# An antibody Fv against a Caulobacteraceae DUF3253 domain-containing protein

The binder covered a surface of helices and loops on the DUF3253 domain-containing protein from Caulobacteraceae. It comprised a small hydrophobic patch, a helix bearing glutamates and an arginine, and an acidic loop leading into a tryptophan and more arginines. All structures were modeled, so every effect on binding is a prediction rather than a measurement.

Target sequence: MAVDMEAVILEVVSALPPGKSASSEEVARAADPENWRRLTGHVRGAAKGLARQGRIVILRHGKPADPETFKGVYRLRLPDAG

Starting Fv: VH: QVQLVQSGAEVKKPGSSVKVSCKASGYNFSSYGNSWVRQAPGQGLEYLGYINILTDSRNYNEKFKGRVTITADKSTSTAYMELSSLRSEDTAVYYCARYSYDVLTGSVVYVWGQGTMVTVSS VL: DVVMTQSPLSLPVTLGQPASISCRSSQSLVDSDGDNNLNWFQQRPGQSPRRLIYKASDRDSGVPDRFSGSGSGTDFTLKISRVEAEDVGVYYCMQNVEGPFTFGQGTKLEIK

Modelled complex:
């Protein structure tokens, strides 16, 4: 059964205080703390989908990144209110 | 409140099987892993295996070589651990546990069942 | 698998005196956030294990402040500043940096 990683991301970022973000490792560990290392690709794919929908923001170096082109280490959060 | 309630104590003969249940309440059963350990009298804690329904992951301690099967029934929010080909060395208290990662504290949170005594004797 | 090694395995202590338990892991327990994924559990006779310490040094809710954890990387210590009669039991360290989550052998604390 495929992991609903979009739901995991939304649950994680929605639990964070306003302005805080989560790493891809933290999301993966939220899904499966016993076998999270193999999930980081799933997190990246789901994060791109959610960001395209405007439901989350992908951050690099504290700034929003383009979900289609970003590379490297990233964090995730809810969009600013409004 | 999060709870794991295990089935009652069992007395078994060598060569038979036991299936211990672990009923979950107070949380979304399908979103978390279910892990199993045991403790023989006077001994330490020994990992048996786990299942994670959300990620479709399983792992079993190689020591048991296919004698352990862990399953889950979403409709009843119940996990099961079955140990086959029982030996007297399998006499132990069997615990289930939910492991969950809490992003706010950055730690794994554990909820344990009350334990199920399984006695294997002739 | 990550191997967890405790010492001592048996720890007789005079009531009111301090106790110290060591735990060593076969690999670093530090995650990408810099946190040590090391827990200490107490198991009283006839009971399920109870977590005392997580992240090497953070006390769980309801745990008396006479319990403290320290260490990082691969070497960790649980201390009890003044042992009370209710502290009798077996203490386990456990790593949760990766599965399978593994325990030390246990340290049996007894009042002498």
């Amino acid at each position: 059964m495929a992991v609903d990683m979009e739901a995991v991301i939304l649950e994680v970022v929605s639990a964070l205080p306003p302005g805080k973000s989560a790493s891809s490792e933290e999301v993966a560990r939220a899904a499966d703390p016993e076998n999270w290392r193999r999930l980081t690709g799933h997190v990246r794919g789901a994060a791109k989908g959610l960001a395209r929908q405007g439901r989350i923001v992908i951050l690099r170096h504290g700034k929003p990144a383009d979900p289609e082109t970003f590379k490297g280490v990233y964090r995730l959060r809810l969009p600013d209110a409004g | 409140q999060v709870q794991l309630v295990q089935s009652g104590a069992e007395v078994k003969k060598p060569g038979s099987s036991v299936k211990v249940s672990c009923k979950a309440s107070g949380y979304n059963f399908s979103s978390y892993g279910n892990s199993w350990v045991r403790q023989a009298p006077g001994q330490g804690l020994e990992y048996l295996g786990y299942i994670n329904i959300l990620t479709d992951s399983r792992n079993y301690n190689e020591k048991f070589k296919g004698r352990v099967t862990i399953t889950a029934d979403k409709s009843t929010s119940t996990a099961y651990m079955e140990l086959s080909s029982l030996r007297s060395e399998d006499t132990a208290v069997y615990y289930c546990a939910r492991y969950s990662y809490d992003v706010l504290t950055g730690s794994v949170v554990y909820v344990w069942g009350q334990g199920t005594m399984v006695t294997v004797s002739s | 698998d990550v191997v967890m090694t405790q010492s001592p395995l048996s720890l007789p202590v005079t009531l009111g005196q301090p106790a110290s338990i060591s735990c060593r892991s076969s690999q670093s327990l530090v995650d990408s956030d810099g946190d040590n994924n090391l827990n200490w559990f107490q198991q009283r006779p006839g009971q399920s294990p109870r977590r005392l310490i997580y992240k090497a040094s953070d006390r769980d809710s309801g745990v008396p402040d006479r319990f403290s954890g320290s260490g990082s990387g691969t070497d960790f210590t649980l201390k009890i500043s003044r042992v009370e009669a209710e502290d009798v039991g077996v203490y386990y360290c456990m790593q949760n940096v990766e599965g399978p989550f593994t325990f030390g052998q246990g340290t049996k604390l007894e009042i002498k």

Binder residues are marked HC (heavy chain) or LC (light chain) and numbered sequentially along each chain; unmarked residues belong to the target. Each variant was built on and compared with the template, the best design up to that point.

## CDR-L3 at Arg29

LC Asn96→Thr was favored by the calculation and became the template. Both residues hydrogen-bonded to Arg29 through their backbone, so the local contact did not explain the gain. Elsewhere, HC Tyr47 and HC Asn59 gained hydrogen bonds to Glu34 while HC Asp56 lost its bond to Met1, suggesting a shift in how the Fv sat.

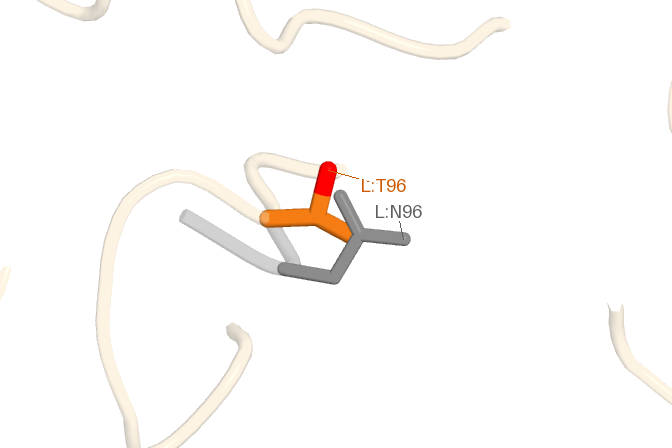
LC Asn96→Thr, with the old side chain gray and the new one orange; target residues, blue in close-ups, are too distant to appear here. Each close-up shows one of several predicted models, with close polar atoms joined by dashes; the text follows the consensus of the predictions, so the two can differ.

## CDR-H2, CDR-H3 and the light-chain rim

The calculation disfavored HC Tyr50→His + HC Val103→Trp + LC Asp33→His. HC His50 hydrogen-bonded to Glu34 instead of Asp32, and the bulky HC Trp103 kept Val12 but traded Glu26 for Ala15 and Ala30. LC His33 removed a like-charge pairing with Glu26 and bonded to Ser23, at the cost of a salt bridge to Arg75. No single substitution could be blamed.

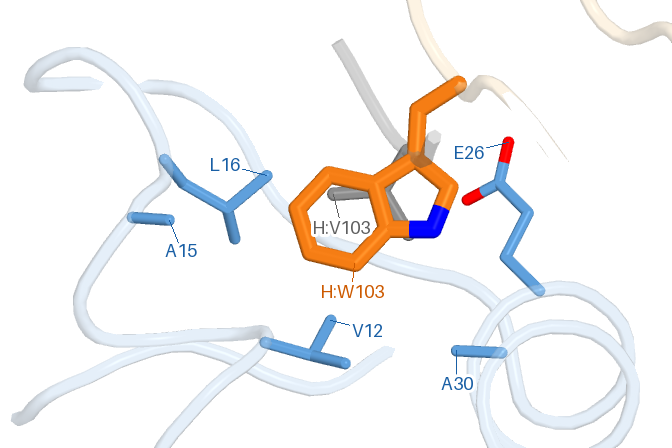
HC Val103→Trp beside target Val12, Ala15, Leu16, Glu26 and Ala30.

HC Leu54→Phe + HC Thr55→Met + LC Phe101→Tyr was disfavored. HC Phe54 lay against Val8 instead of Val3 and Ala31. HC Met55 reached Met1 and Leu39 but lacked threonine's hydrogen bond to Asp32. That loss may have helped outweigh a new bond from LC Tyr101 to the Pro33 backbone.

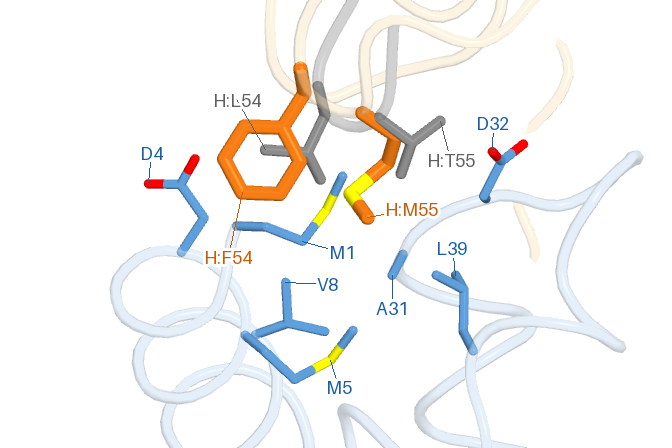
HC Leu54→Phe + HC Thr55→Met near target Met1, Val8, Ala31, Asp32 and Leu39.

HC Tyr101→Asp + LC Asn37→Glu + LC Glu98→Arg was strongly disfavored by the calculation. The variant could not be placed reliably on the target. In the template, HC Tyr101 had rested on Glu26 and Arg29, LC Asn37 had hydrogen-bonded to Arg29, and LC Glu98 had paired with Arg37. Putting an acid near Glu26 and an arginine near Arg37 plausibly introduced repulsion.

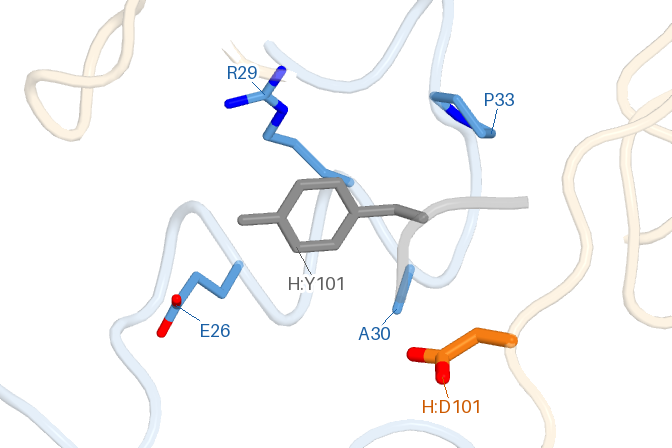
HC Tyr101→Asp overlaid on the template's pose, with target Glu26, Arg29, Ala30 and Pro33.

With LC Asp31→Arg + LC Ser32→Tyr + LC Val97→Asp, the calculation showed no clear preference, and the template stayed. LC Arg31 formed salt bridges with Glu25 and Glu26 but faced the like charge of Arg29, the aspartate's former partner. LC Tyr32 exchanged a hydrogen bond to Glu25 for contact with Val73, and LC Asp97 paired with Arg29 and Arg37. Gains and losses apparently canceled.

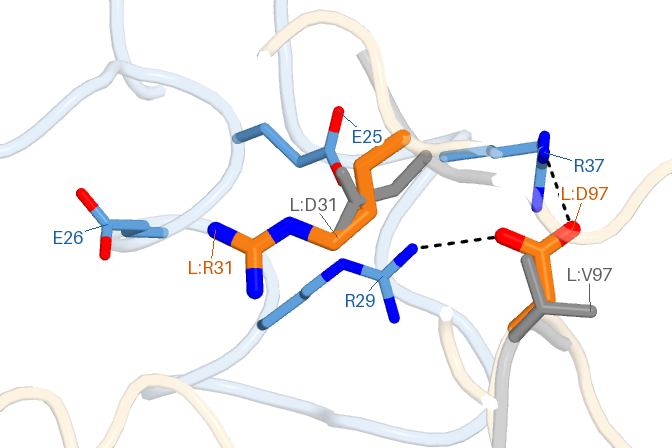
LC Asp31→Arg + LC Val97→Asp among target Glu25, Glu26, Arg29 and Arg37.

HC Tyr50→Leu + HC Val108→Ile + LC Asp33→Leu came out about level and was not kept. HC Leu50 retained Glu34 but lost Asp32, while HC Ile108 gained contact with Pro33. LC Leu33 only grazed Glu25 and Glu26, shedding both the repulsion from Glu26 and the Arg75 salt bridge. Added nonpolar contact at Pro33 may have offset the polar losses.

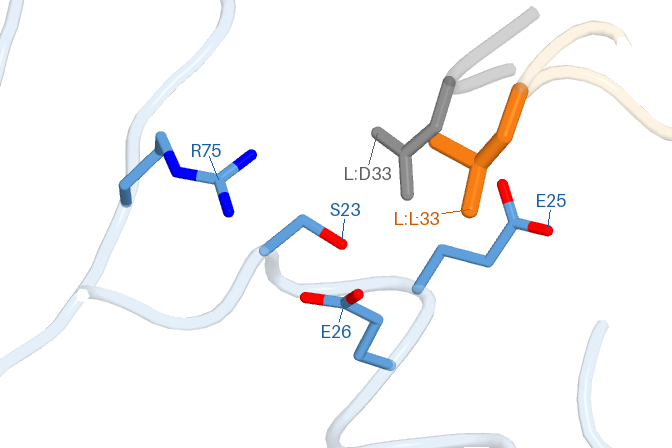
LC Asp33→Leu with target Ser23, Glu25, Glu26 and Arg75.

For HC Thr55→Arg + HC Arg58→Tyr + HC Val103→Phe, the result was strongly disfavored. HC Arg55 hydrogen-bonded to the Ala31 backbone instead of Asp32, forming no salt bridge despite its charge. HC Tyr58 made a backbone bond to Asn35, and HC Phe103 swapped Glu26 for Ala15. Neighboring CDR-H2 residues lost packing against Ala31, Asp32 and Asn35, suggesting that the loop had been displaced.

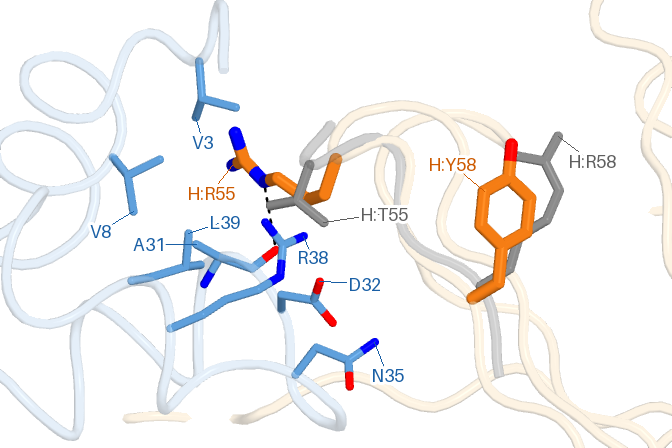
HC Thr55→Arg + HC Arg58→Tyr near target Ala31, Asp32, Asn35 and Arg38.

## CDR-H3 and its neighbors around Arg29 and Pro33

HC Tyr99→Val + HC Tyr110→Phe was favored by the calculation, and both substitutions entered the template. HC Tyr99 had touched Pro33 and Glu34 and hydrogen-bonded to the latter; valine kept only Pro33. Neither residue at HC 110 made steady contact with the target. A smaller side chain may have fitted better beside the proline, though the contacts alone did not explain the gain.

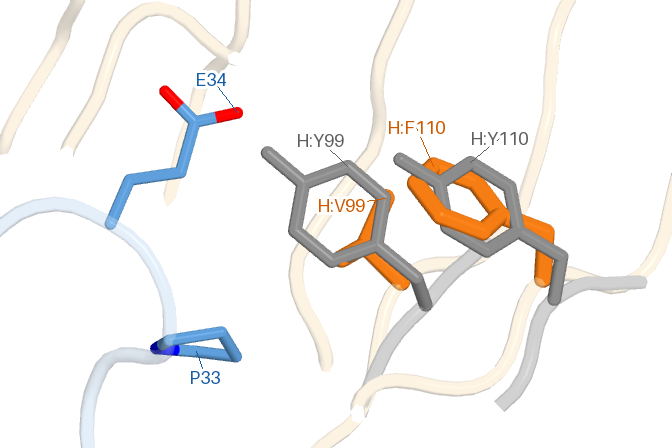
HC Tyr99→Val + HC Tyr110→Phe with target Pro33 and Glu34.

HC Asn59→Ile + HC Tyr101→His + LC Thr96→Gln was disfavored. HC Ile59 touched Asn35 but could not reproduce the amide's hydrogen bonds to Glu34 and Asn35. The smaller ring of HC His101 kept Arg29 and Ala30 but lost Glu26. LC Gln96 preserved the backbone bond to Arg29, leaving the HC losses as the likelier cause.

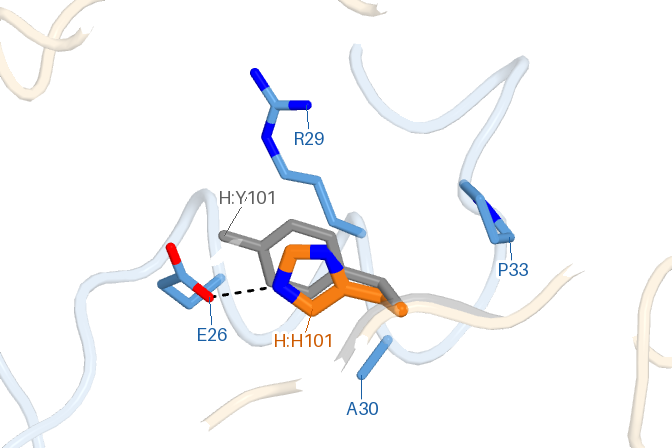
HC Tyr101→His beside target Glu26, Arg29, Ala30 and Pro33.

HC Ser57→Gly + HC Tyr101→Phe + LC Asp31→Thr was favored and carried forward as the template. HC Phe101 covered Glu26, Arg29 and Ala30 as tyrosine had, so the hydroxyl seemed dispensable. HC Gly57 gave up hydrogen bonds to Asp32 and Asn35. LC Thr31 lost the Arg29 salt bridge but settled against Trp36 and removed a negative charge near Glu25, which may have contributed.

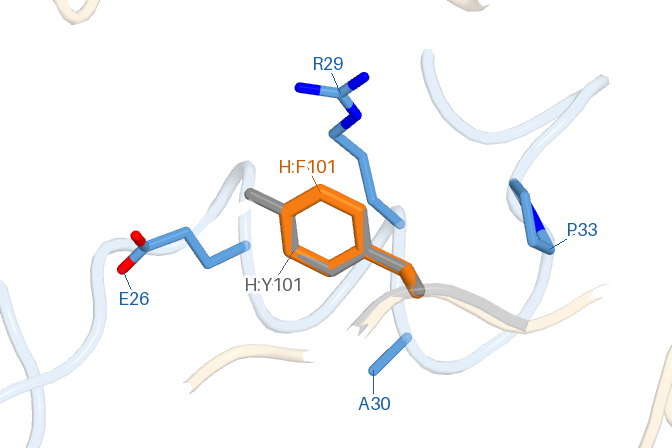
HC Tyr101→Phe beside target Glu26, Arg29, Ala30 and Pro33.

## CDR-L1 at Glu25

LC Ser32→Tyr made little difference to the calculation and was not adopted. The serine side chain's hydrogen bond to Glu25 disappeared, but the backbone bond remained and LC Asp33 gained its own. Backbone contact seemed sufficient here.

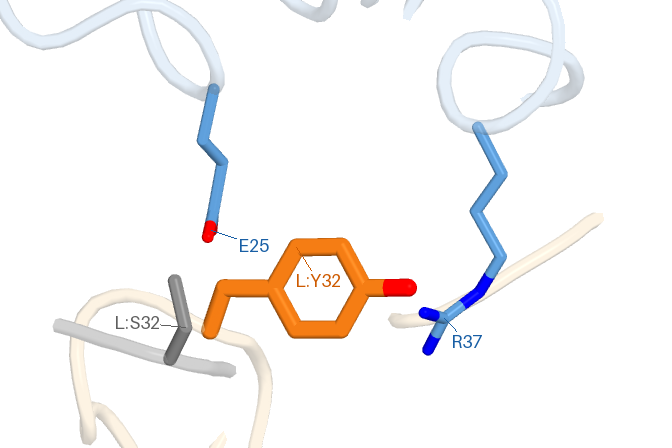
LC Ser32→Tyr with target Glu25 and Arg37.

## CDR-H2 along the acidic loop and N-terminus

HC Tyr50→Leu + LC Pro100→Asp was heavily disfavored, and no dependable model of the complex emerged. HC Tyr50 had bonded to Asp32 and lain against Glu34, which LC Pro100 only brushed. Since HC Leu50 had appeared in a neutral variant, suspicion fell on LC Asp100, which replaced a rigid proline with an acid near Glu34. The templates and accompanying substitutions differed, however.

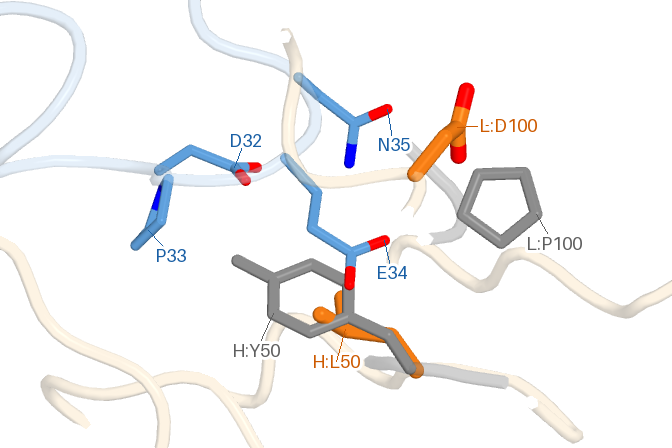
HC Tyr50→Leu + LC Pro100→Asp overlaid on the template's pose, with target Asp32, Pro33, Glu34 and Asn35.

HC Leu54→Met + HC Asn59→Tyr + HC Ser100→Lys was strongly disfavored by the calculation. HC Met54 left Ala31 and merely skimmed Met1 and Val3. HC Tyr59 lost the hydrogen bonds to Glu34 and Asn35, and HC Lys100 found no steady partner where serine had grazed Pro33. This again suggested, without isolating it, a role for HC Asn59.

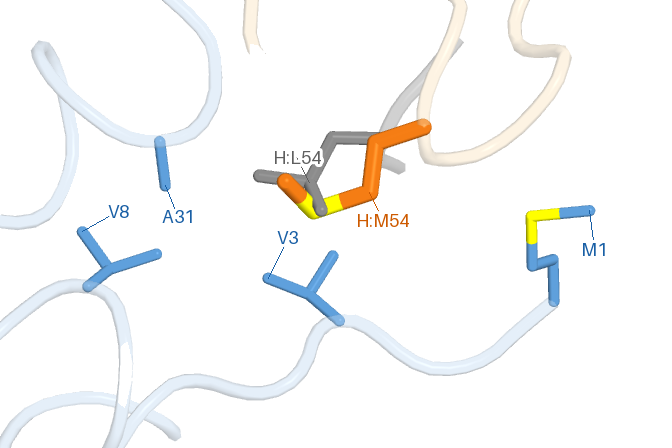
HC Leu54→Met near target Met1, Val3, Val8 and Ala31.

HC Asn52→Met + HC Leu54→Tyr was neither clearly favored nor disfavored, leaving the template unchanged. HC Met52 stayed against Asp32 but lost the hydrogen bond to the Ala31 backbone. HC Tyr54 moved from Ala31 to Met1, Val3 and Val8 and bonded to the Asp4 backbone, possibly compensating.

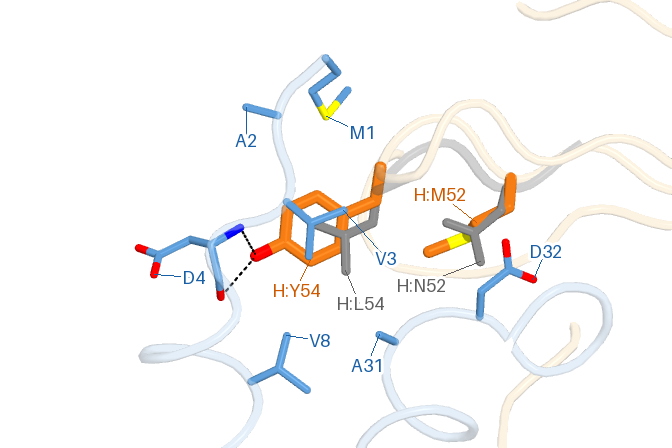
HC Asn52→Met + HC Leu54→Tyr near target Met1, Val3, Asp4, Val8, Ala31 and Asp32.

HC Tyr50→Leu + HC Arg58→Gly + HC Phe101→Met was disfavored by a wide margin. HC Leu50 lost Asp32, while HC Gly58, like the arginine, hardly reached Asn35. HC Met101 kept Arg29 but lost Glu26 and Ala30, and CDR-L3 lost backbone bonds to Glu34 and Trp36. A flexible chain probably covered this helix less well than a flat ring, though glycine may also have loosened CDR-H2.

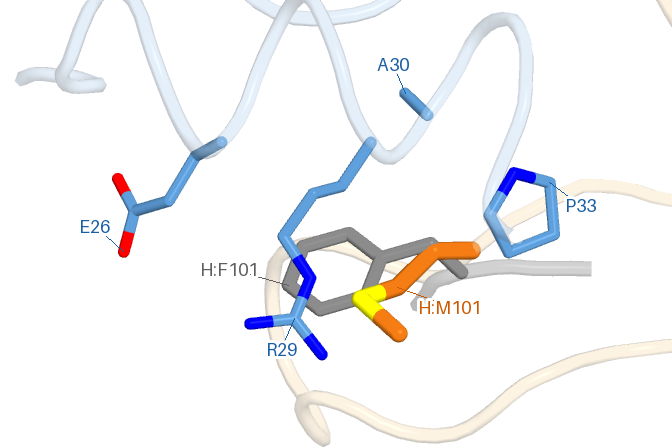
HC Phe101→Met beside target Glu26, Arg29, Ala30 and Pro33.

## The whole interface

The best design carried HC Ser57→Gly + HC Tyr99→Val + HC Tyr101→Phe + HC Tyr110→Phe + LC Asp31→Thr + LC Asn96→Thr. The calculation strongly favored it over the start, and its interface was predicted with confidence.

Final Fv: VH: QVQLVQSGAEVKKPGSSVKVSCKASGYNFSSYGNSWVRQAPGQGLEYLGYINILTDGRNYNEKFKGRVTITADKSTSTAYMELSSLRSEDTAVYYCARVSFDVLTGSVVFVWGQGTMVTVSS VL: DVVMTQSPLSLPVTLGQPASISCRSSQSLVTSDGDNNLNWFQQRPGQSPRRLIYKASDRDSGVPDRFSGSGSGTDFTLKISRVEAEDVGVYYCMQTVEGPFTFGQGTKLEIK

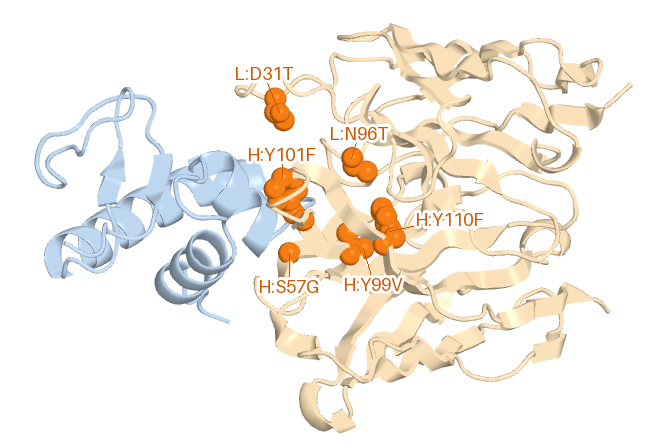
The final complex, with the target pale blue, the binder pale orange and side chains that differ from the start as orange spheres.

The predictions favored a binder that met the acidic loop with neutral hydrogen-bonding side chains: HC Tyr50 and HC Thr55 at Asp32, and HC Tyr47 and HC Asn59 at Glu34. Aliphatic residues covered the nonpolar spots, with HC Val99 on Pro33, and HC Val103 and HC Leu104 on the Val12 and Leu16 patch. HC 101 was best served by a phenyl ring across Glu26, Arg29 and Ala30. LC Asn37 bonded to Arg29, the small LC Thr31 met Trp36, the acidic LC Glu98 paired with Arg37, and CDR-L3 added backbone hydrogen bonds.

The changes to avoid, all inferred from combined substitutions, were larger side chains at HC 55 and HC 103, loss of the HC Asn59 amide or the HC 101 phenyl ring, and new charges facing like charges at HC 101, LC 98 or LC 100. Extra salt bridges did not guarantee better predicted binding.